Editing a nanobody against an HPF/RaiA family protein

Target, an HPF/RaiA family ribosome-associated protein from an Acidobacteriota bacterium: MGVSIELQNLGDAQLCREITAQVEHALSDRRGAWRVSIAASRASENWEMRIEGPHGFERSYSLAGSAGEHQPEAIRRLIAQLVPPNRLP

Starting nanobody: QVQLQESGGGLVQAGSSLRLACAATGSVSSILGMGWYRQAPGKQRGMVAIITSDGSTNYADSVKGRFTISRDNAKNTVYLQMNSLKPEDTATYYCHANLRIPFAPSYVSESYWGQGTQVTVSS

Here is the predicted structure of the unmutated complex.
Amino acid sequence: MGVSIELQNLGDAQLCREITAQVEHALSDRRGAWRVSIAASRASENWEMRIEGPHGFERSYSLAGSAGEHQPEAIRRLIAQLVPPNRLP
Amino acid sequence: QVQLQESGGGLVQAGSSLRLACAATGSVSSILGMGWYRQAPGKQRGMVAIITSDGSTNYADSVKGRFTISRDNAKNTVYLQMNSLKPEDTATYYCHANLRIPFAPSYVSESYWGQGTQVTVSS
């Protein structure tokens, strides 16, 4: 698996396992090595997400809000939208 | 994308003032808000002050009444006026911007960070 995941201060261990699985799923068909980190901050309700990938791909995001925006399936869909798909012959 | 350039840090005595500036270039029309964060050794990076595009401001409790964030829209520059500085304010100060992402859900924005400028307050 070419996906490395780091989660910090997200709380519930079950939620973290689900997020990890969803992130791996979202990037499973993307070529190369990927790193995703997601951290909650004491200073705000936002989660901060960073995505790194091949060819210097690096993007940082703030995920505002409520429990709905932090659900594992929503994170999967978001990552799939934010990272360009690969084309395979 | 935007580039953020901080300036104005330095070494000062307790009770002094400093003014930080952060100039944004690039896709500045997409900026939803800008702000200042700080990180001292051994601490997490924490919010200091935020100003949104509608002019609303928010401050960490530890700086209320001493620090003021402001924006010059013509120059796409935010400032942090830091008065009555204390040794506890010693940190690397980072400029931050949130940008709207086209076609993405409204709860997600792209984060851009400056390289940081050091503020050291001696007693």
């Amino acid at each position: 698996m070419g996906v490395s995941i780091e989660l910090q201060n997200l709380g519930d261990a079950q939620l973290c396992r689900e997020i990890t699985a969803q992130v791996e799923h979202a990037l499973s068909d993307r070529r190369g090595a990927w790193r995703v980190s997601i951290a909650a901050s004491r200073a705000s309700e936002n989660w901060e997400m960073r995505i790194e990938g091949p060819h210097g791909f690096e993007r940082s995001y703030s995920l505002a809000g409520s429990a709905g925006e932090h659900q594992p399936e929503a994170i999967r869909r978001l990552i799939a939208q934010l990272v360009p798909p690969n084309r395979l012959p | 994308q935007v580039q953020l350039q901080e300036s104005g840090g330095g070494l000062v005595q307790a009770g002094s003032s400093l003014r930080l500036a952060c100039a944004a270039t690039g896709s500045v029309s997409s900026i939803l808000g800008m702000g200042w964060y700080r990180q001292a050794p051994g601490k997490q990076r924490g919010m200091v002050a935020i100003i949104t595009s509608d002019g609303s401001t928010n401050y960490a409790d530890s700086v209320k009444g001493r620090f003021t964030i402001s924006r010059d829209n013509a120059k796409n520059t935010v400032y942090l006026q830091m008065n009555s500085l204390k040794p506890e304010d010693t940190a690397t100060y980072y400029c931050h911007a949130n940008l709207r992402i086209p076609f993405a859900p409204s709860y997600v924005s792209e984060s851009y960070w400056g390289q940081g400028t050091q503020v050291t307050v001696s007693s």

Residues are numbered sequentially along each chain, not by an antibody scheme. The site centres on a target strand running from Arg59 to Ala64, with Glu69 in a nearby loop and Leu78, Gln81 and Leu82 on a helix. The binder's CDR3 lies alongside the strand, its Tyr107, Ser109 and Ser111 making backbone hydrogen bonds with target Ala64, Ser62 and Ser60 respectively. Edits fall in CDR3 unless noted. Every structure and outcome here is computed, with nothing measured in a lab.

Step 1 is Y107M. Basically, it pushes predicted binding far downward. Binder Tyr107 rests against target Glu69, and with methionine there the model cannot place the nanobody reliably. A flexible chain may be a poor substitute for the ring.

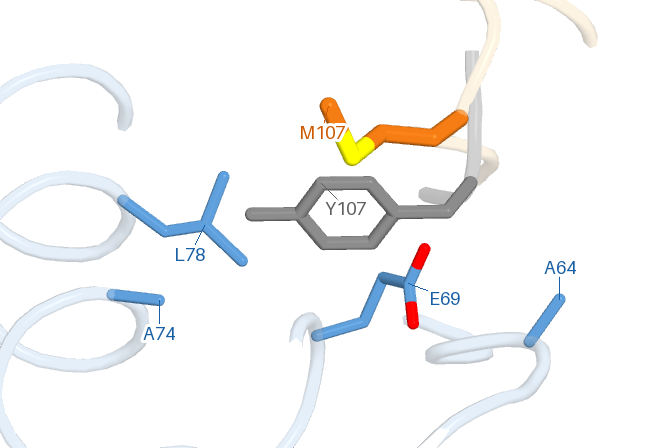
Y107M laid onto the earlier pose near target Ala64, Glu69 and Leu78, with the old side chain gray, the new one orange and target residues blue. Only one of the repeated predictions is pictured each time, with dashes for its possible hydrogen bonds; the description keeps to bonds found in a majority of the models.

Step 2 pairs N98S with E110N. Per the model, binding moves sharply downward from the best design so far. Binder Asn98 hydrogen bonds to target Ser62, while binder Glu110 forms a salt bridge with target Arg59 and leans on Tyr61. The variant has no dependable pose, and the two edits' effects cannot be separated.

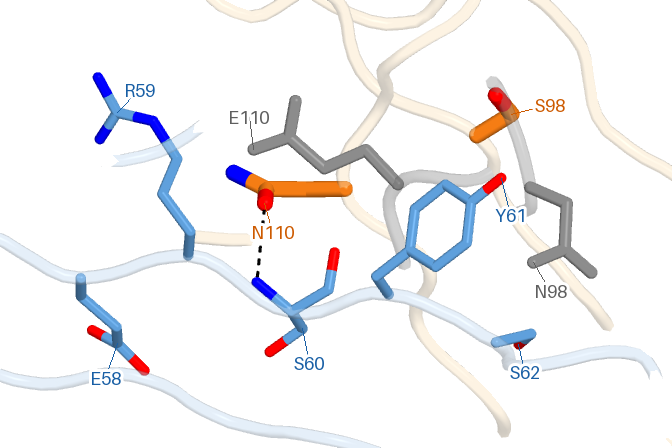
E110N and N98S beside target Arg59, Tyr61 and Ser62.

Step 3 combines S106P and Y107S. Introduced into the best design so far, they produce a predicted gain in binding, and both are carried forward. Binder Ser107 keeps the backbone bond to target Ala64 and hydrogen bonds to Glu69, which tyrosine only lay against. Position 106 has no lasting contact before or after, though proline may stiffen the loop, so either edit could be responsible. Elsewhere, binder Ile101 reaches target Leu82, while binder Asn98, Phe103 and Val108 lose their respective holds on target Ser62, Gln81 and Tyr61.

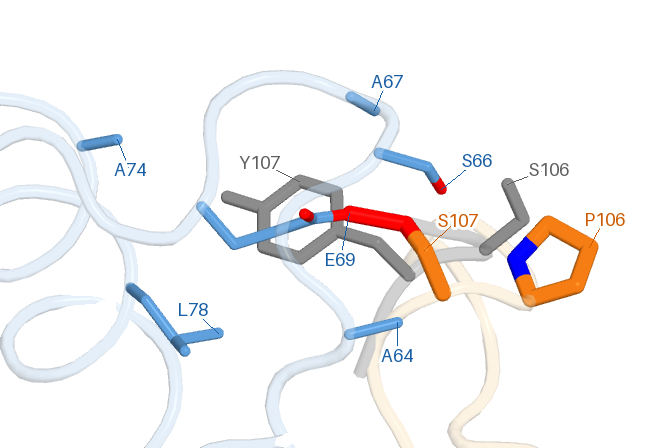
Y107S and S106P with target Ala64, Ser66 and Glu69.

Step 4, S107K, basically pushes modelled binding a long way down. Binder Lys107 retains the backbone bond and lies against target Ala64 and Glu69, but serine's hydrogen bond to Glu69 is gone. No salt bridge replaces it, which suggests that an opposite charge is of little use without suitable geometry.

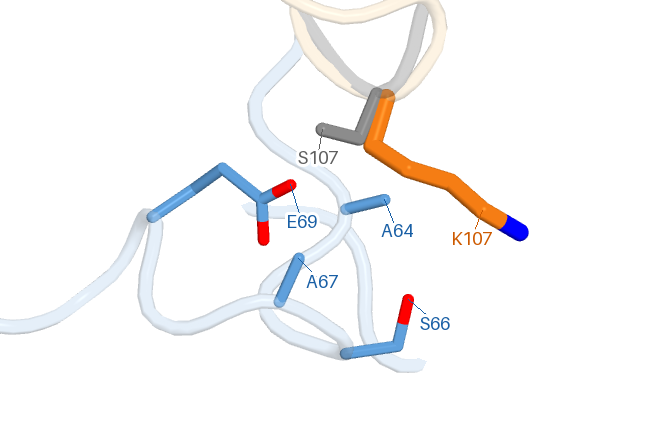
S107K near target Ala64 and Glu69.

Step 5 makes S107H and S111R. Per the model, binding falls far below that of the best design so far. The two binder serines hold the ends of the strand pairing, at target Ala64 and Ser60. Larger side chains may crowd it, but the variant yields no trustworthy pose in which to check.

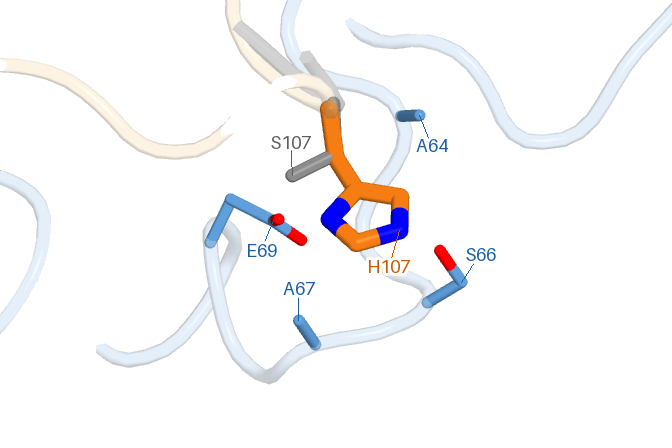
S107H with target Ala64, Ala67 and Glu69.

Step 6 introduces E110P, which produces a large loss in predicted binding. Binder Glu110 engages target Arg59 and Tyr61, whereas the proline variant finds no settled placement. Proline restricts the backbone and probably distorts the middle of the paired strand.

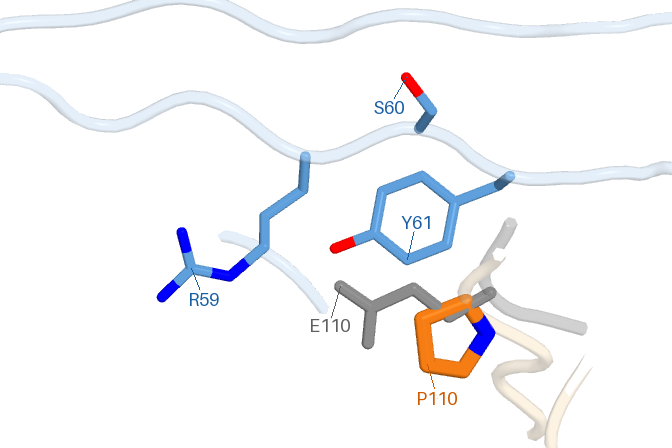
E110P laid onto the earlier pose beside target Arg59, Ser60 and Tyr61.

Step 7 joins S107M and E110L. Basically, they push expected binding steeply downward. Binder Met107 touches target Glu69 without hydrogen bonding to it, and binder Leu110 lies against target Arg59 and Tyr61 without the salt bridge. Losing those polar links may outweigh the new contacts of binder Asn98 and Ser111 with target Ser62 and Tyr61.

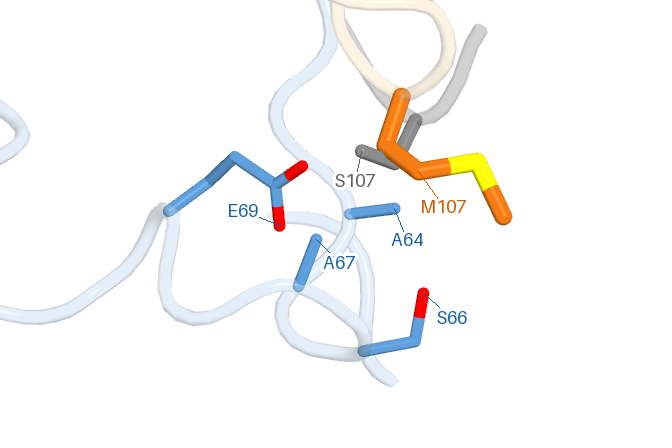
S107M next to target Ala64 and Glu69.

Step 8 is P105Y with S109G. Computed binding moves far downward relative to the best design so far. Binder Pro105 only grazes target Glu69, and binder Ser109 pairs with target Ser62 through its backbone. Both edits could loosen the loop, although no reliable pose is available to confirm this.

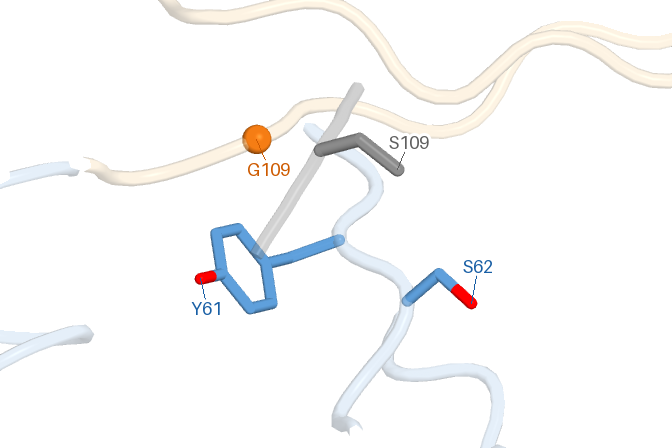
S109G alongside target Tyr61 and Ser62.

Step 9 brings in S107N and V108I, producing a large predicted loss in binding. Binder Asn107 hydrogen bonds to target Ser66 as well as Glu69, and binder Ile108 meets target Leu63, Glu69 and Leu78 just as valine does. Binder Ile101 leaves target Leu82, but the contacts do little to explain so large a drop.

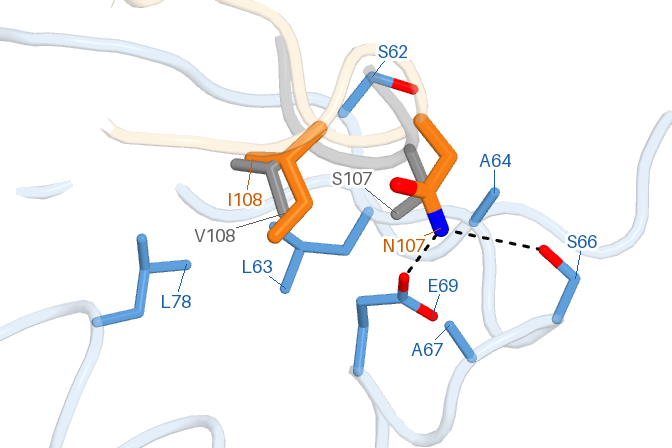
S107N and V108I among target Leu63, Ser66, Glu69 and Leu78.

Step 10 tries N98Q and E110W. Basically, the pair pushes predicted binding downward. Binder position 98 stays at the fringe of the site, while Trp110 trades the salt bridge for packing against target Arg59 and Tyr61. Binder Gln44, Phe103 and Val108 gain contacts with target Arg42, Gln81 and Tyr61, and binder Ile101 loses target Leu82. Added contacts evidently need not mean a better design.

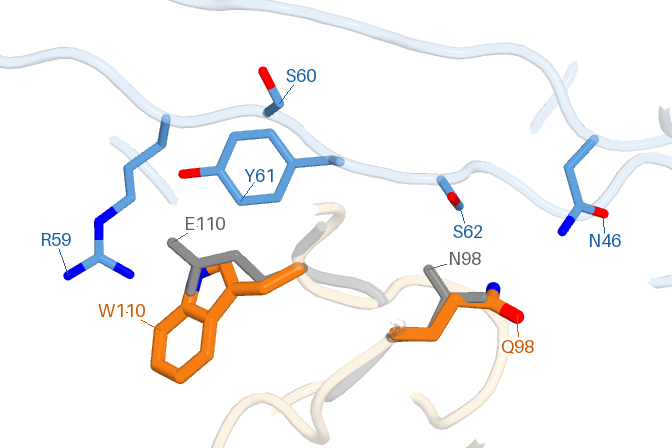
E110W and N98Q with target Asn46, Arg59, Tyr61 and Ser62.

Step 11 makes I101M and S111Y. Per the model, binding moves downward from the best design so far. Binder Met101 keeps isoleucine's contact with target Tyr61 but not Leu82. Binder Tyr111 keeps its backbone bond and spreads from target Ser60 onto Tyr61 and Ser62. Either the lost helix contact or the added bulk could be the cost.

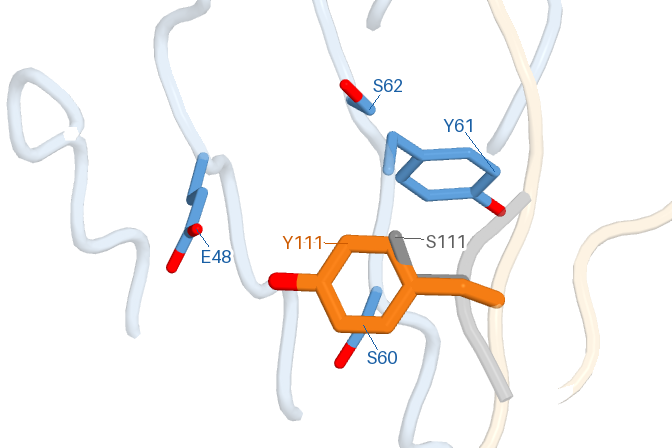
S111Y near target Glu48, Ser60, Tyr61 and Ser62.

Step 12 combines S109A and S111L. Introduced into the best design so far, they produce about no net change in predicted binding and are not kept. The backbone bonds to target Ser62 and Ser60 survive, and binder Leu111 adds contact with target Glu48, Tyr61 and Ser62. Neither binder serine's hydroxyl appears essential.

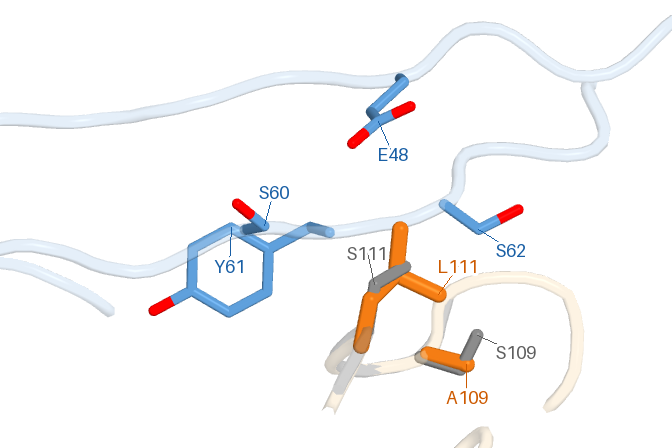
S111L and S109A beside target Glu48, Ser60 and Ser62.

Step 13 is N98Y. Basically, it pushes modelled binding sharply downward. Binder Asn98 only brushes target Ser62, tyrosine finds no stable contact, and binder Ile101 slips off target Leu82. The ring may disturb the loop's shape, since so little direct contact is at stake.

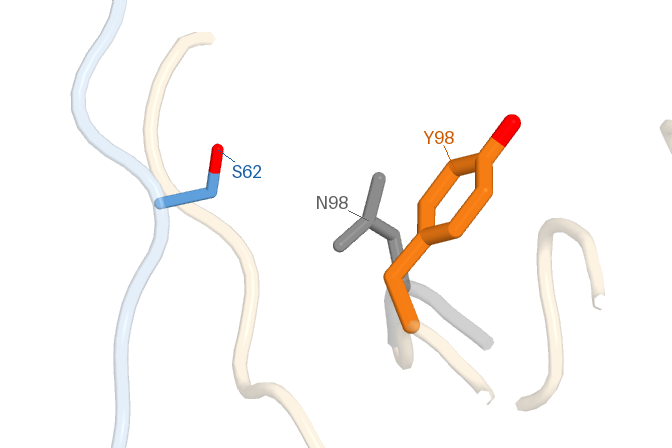
N98Y with target Ser62.

Step 14 pairs S109D with E110D. Per the model, binding drops far below the best design so far. Binder Ser109 pairs with target Ser62 and binder Glu110 bridges to target Arg59, but the variant cannot be placed with confidence. Aspartate generally suits strands poorly, and adjacent ones may undermine the pairing.

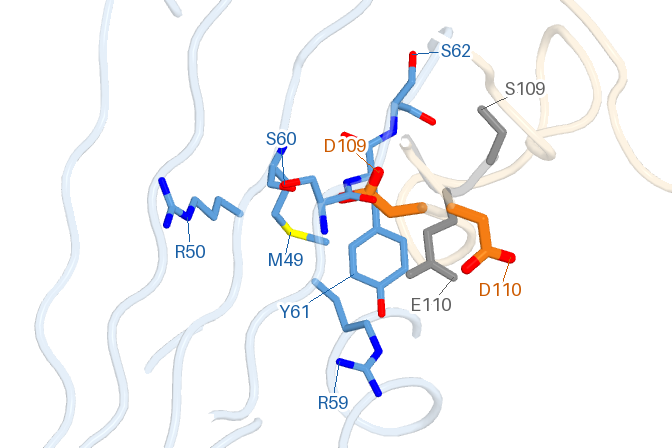
S109D and E110D laid onto the earlier pose near target Arg59, Tyr61 and Ser62.

Step 15 introduces S107W and S111G, which produce a loss in expected binding. Binder Trp107 gives up the hydrogen bond to target Glu69 and lies across Leu63, Glu69, Ala74 and Leu78. Binder Gly111 keeps only the backbone bond to target Ser60. The pose shifts, bringing binder Phe103 and Val108 to target Gln81 and Tyr61 and taking binder Ile101 from target Leu82. The broader packing apparently does not repay what is lost.

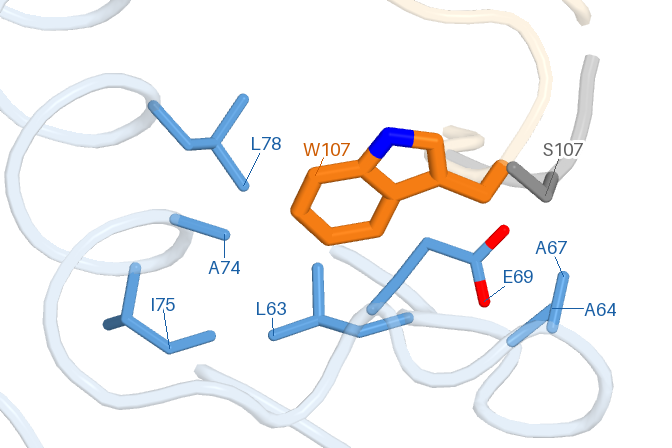
S107W among target Leu63, Glu69, Ala74 and Leu78.

Step 16 joins A104L and E110Y. Basically, they push predicted binding upward, and both are carried forward. Binder Leu104 lightly touches target Leu78, Gln81 and Leu82, where alanine has no lasting contact. Binder Tyr110 lies against target Arg59 and Tyr61, so the salt bridge is dispensable here. Binder Asn98 regains its bond to target Ser62, and binder Tyr37 and Ser111 meet target Ala43 and Tyr61. Leucine plausibly suits the helix's nonpolar face and tyrosine the flat side chains on the strand, but neither edit is tested alone.

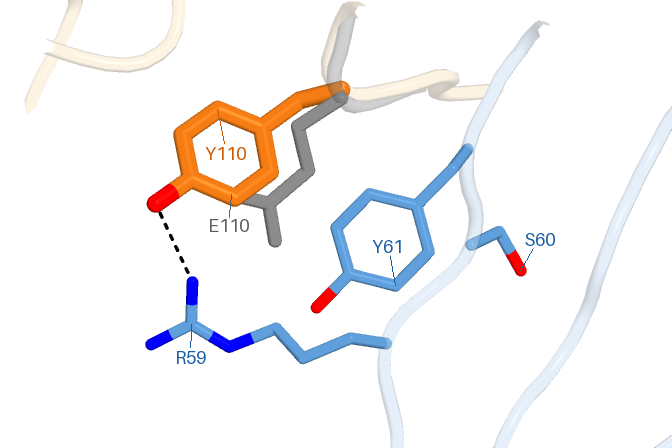
E110Y beside target Arg59, Ser60 and Tyr61.

Step 17 is S107P. Per the model, binding moves far downward relative to the best design so far. Binder Ser107 bonds to target Ala64 and Glu69, and the variant has no convincing pose. Proline lacks both a backbone NH and a hydroxyl, so it probably disrupts both links.

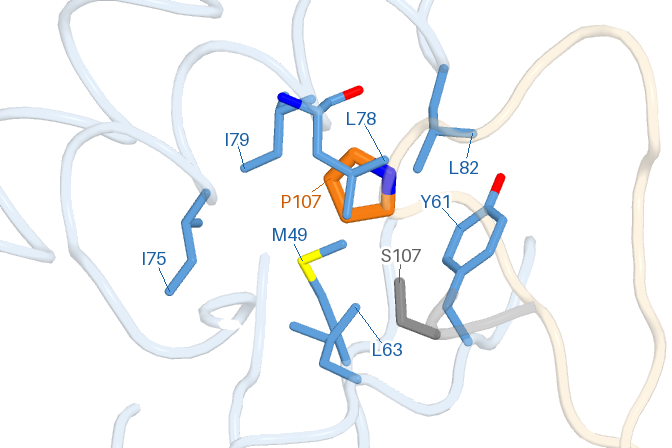
S107P laid onto the earlier pose, with target Tyr61, Leu63 and Leu78.

Step 18 brings in S109N and Y110H, producing a large loss in computed binding. Binder Asn109 keeps the backbone bond to target Ser62, but binder Asn98 loses its bond to that residue. Binder His110 touches target Tyr61 without tyrosine's contact with Arg59. Crowding near target Ser62 or the smaller ring could be responsible.

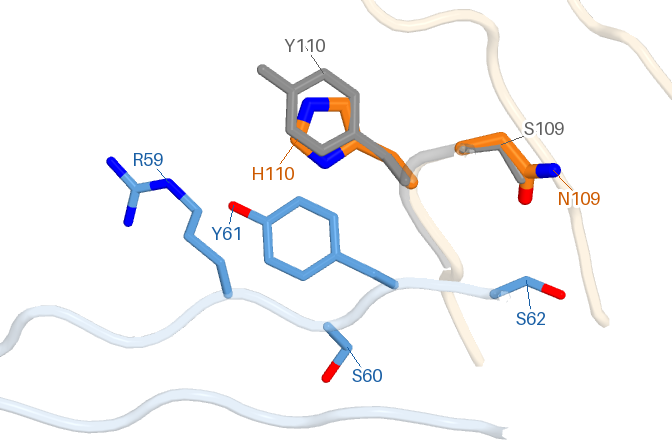
Y110H and S109N alongside target Arg59, Tyr61 and Ser62.

Step 19 is S30R, in CDR1. Basically, it pushes predicted binding upward, and it is kept. Neither serine nor arginine makes sustained contact with the target, so the effect is presumably indirect. In the binder framework, Tyr37 moves from target Ala43 to Ser41, and binder Gln44 meets target Asn9 and hydrogen bonds to the backbone of Ala40. Binder Tyr110 lets go of target Arg59. The contacts do not show how the arginine brings this about.

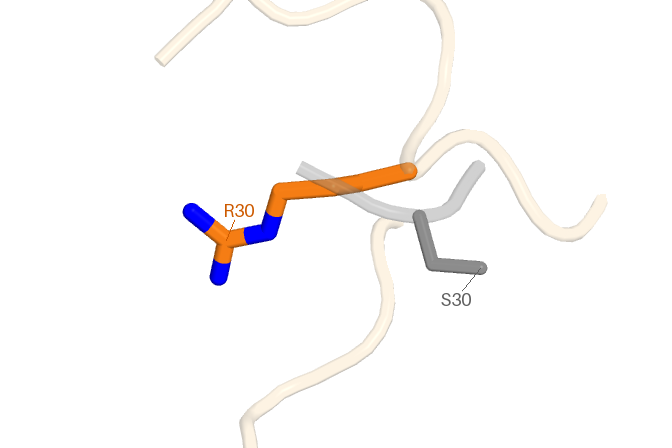
S30R, with no target residue close enough to be drawn.

The best design overall carries S30R, A104L, S106P, Y107S and E110Y. Its interface is modelled with confidence, and it is predicted to bind far better than the starting nanobody.

Final sequence: QVQLQESGGGLVQAGSSLRLACAATGSVSRILGMGWYRQAPGKQRGMVAIITSDGSTNYADSVKGRFTISRDNAKNTVYLQMNSLKPEDTATYYCHANLRIPFLPPSVSYSYWGQGTQVTVSS

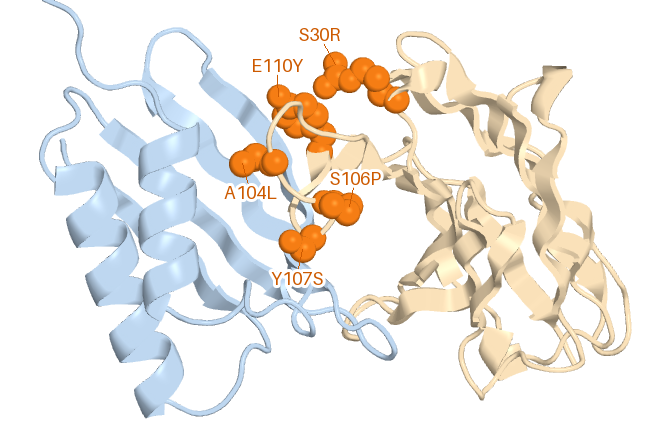
The whole final complex, target pale blue and binder pale orange, with side chains that differ from the start as orange spheres.

The predictions favor a CDR3 that pairs as a strand with target Ser60, Ser62 and Ala64 through binder positions 111, 109 and 107. At 107 they favor serine, small and able to hydrogen bond to target Glu69, with proline before it. Position 109 appears to want a small residue, and alanine there is tolerated together with leucine at 111. Binder Val108 supplies a compact nonpolar side chain for target Leu63 and Leu78, while binder Ile101 and Tyr110 cover target Tyr61, the tyrosine being favored in company with binder Leu104. Binder Asn98 offers a short polar link to target Ser62. The framework broadens the interface, with binder Tyr37, Gln44, Arg45 and Met47 along target Ala40 to Ala43 and binder Trp113 against target Glu48. Arginine is favored at binder position 30, away from the site.

The clearest things to avoid, each predicted to weaken binding as a single edit, are proline at binder 107 or 110, lysine or methionine at 107, and tyrosine at 98. Glycine, aspartate and asparagine at 109 also look unfavorable, though each appears only alongside another edit.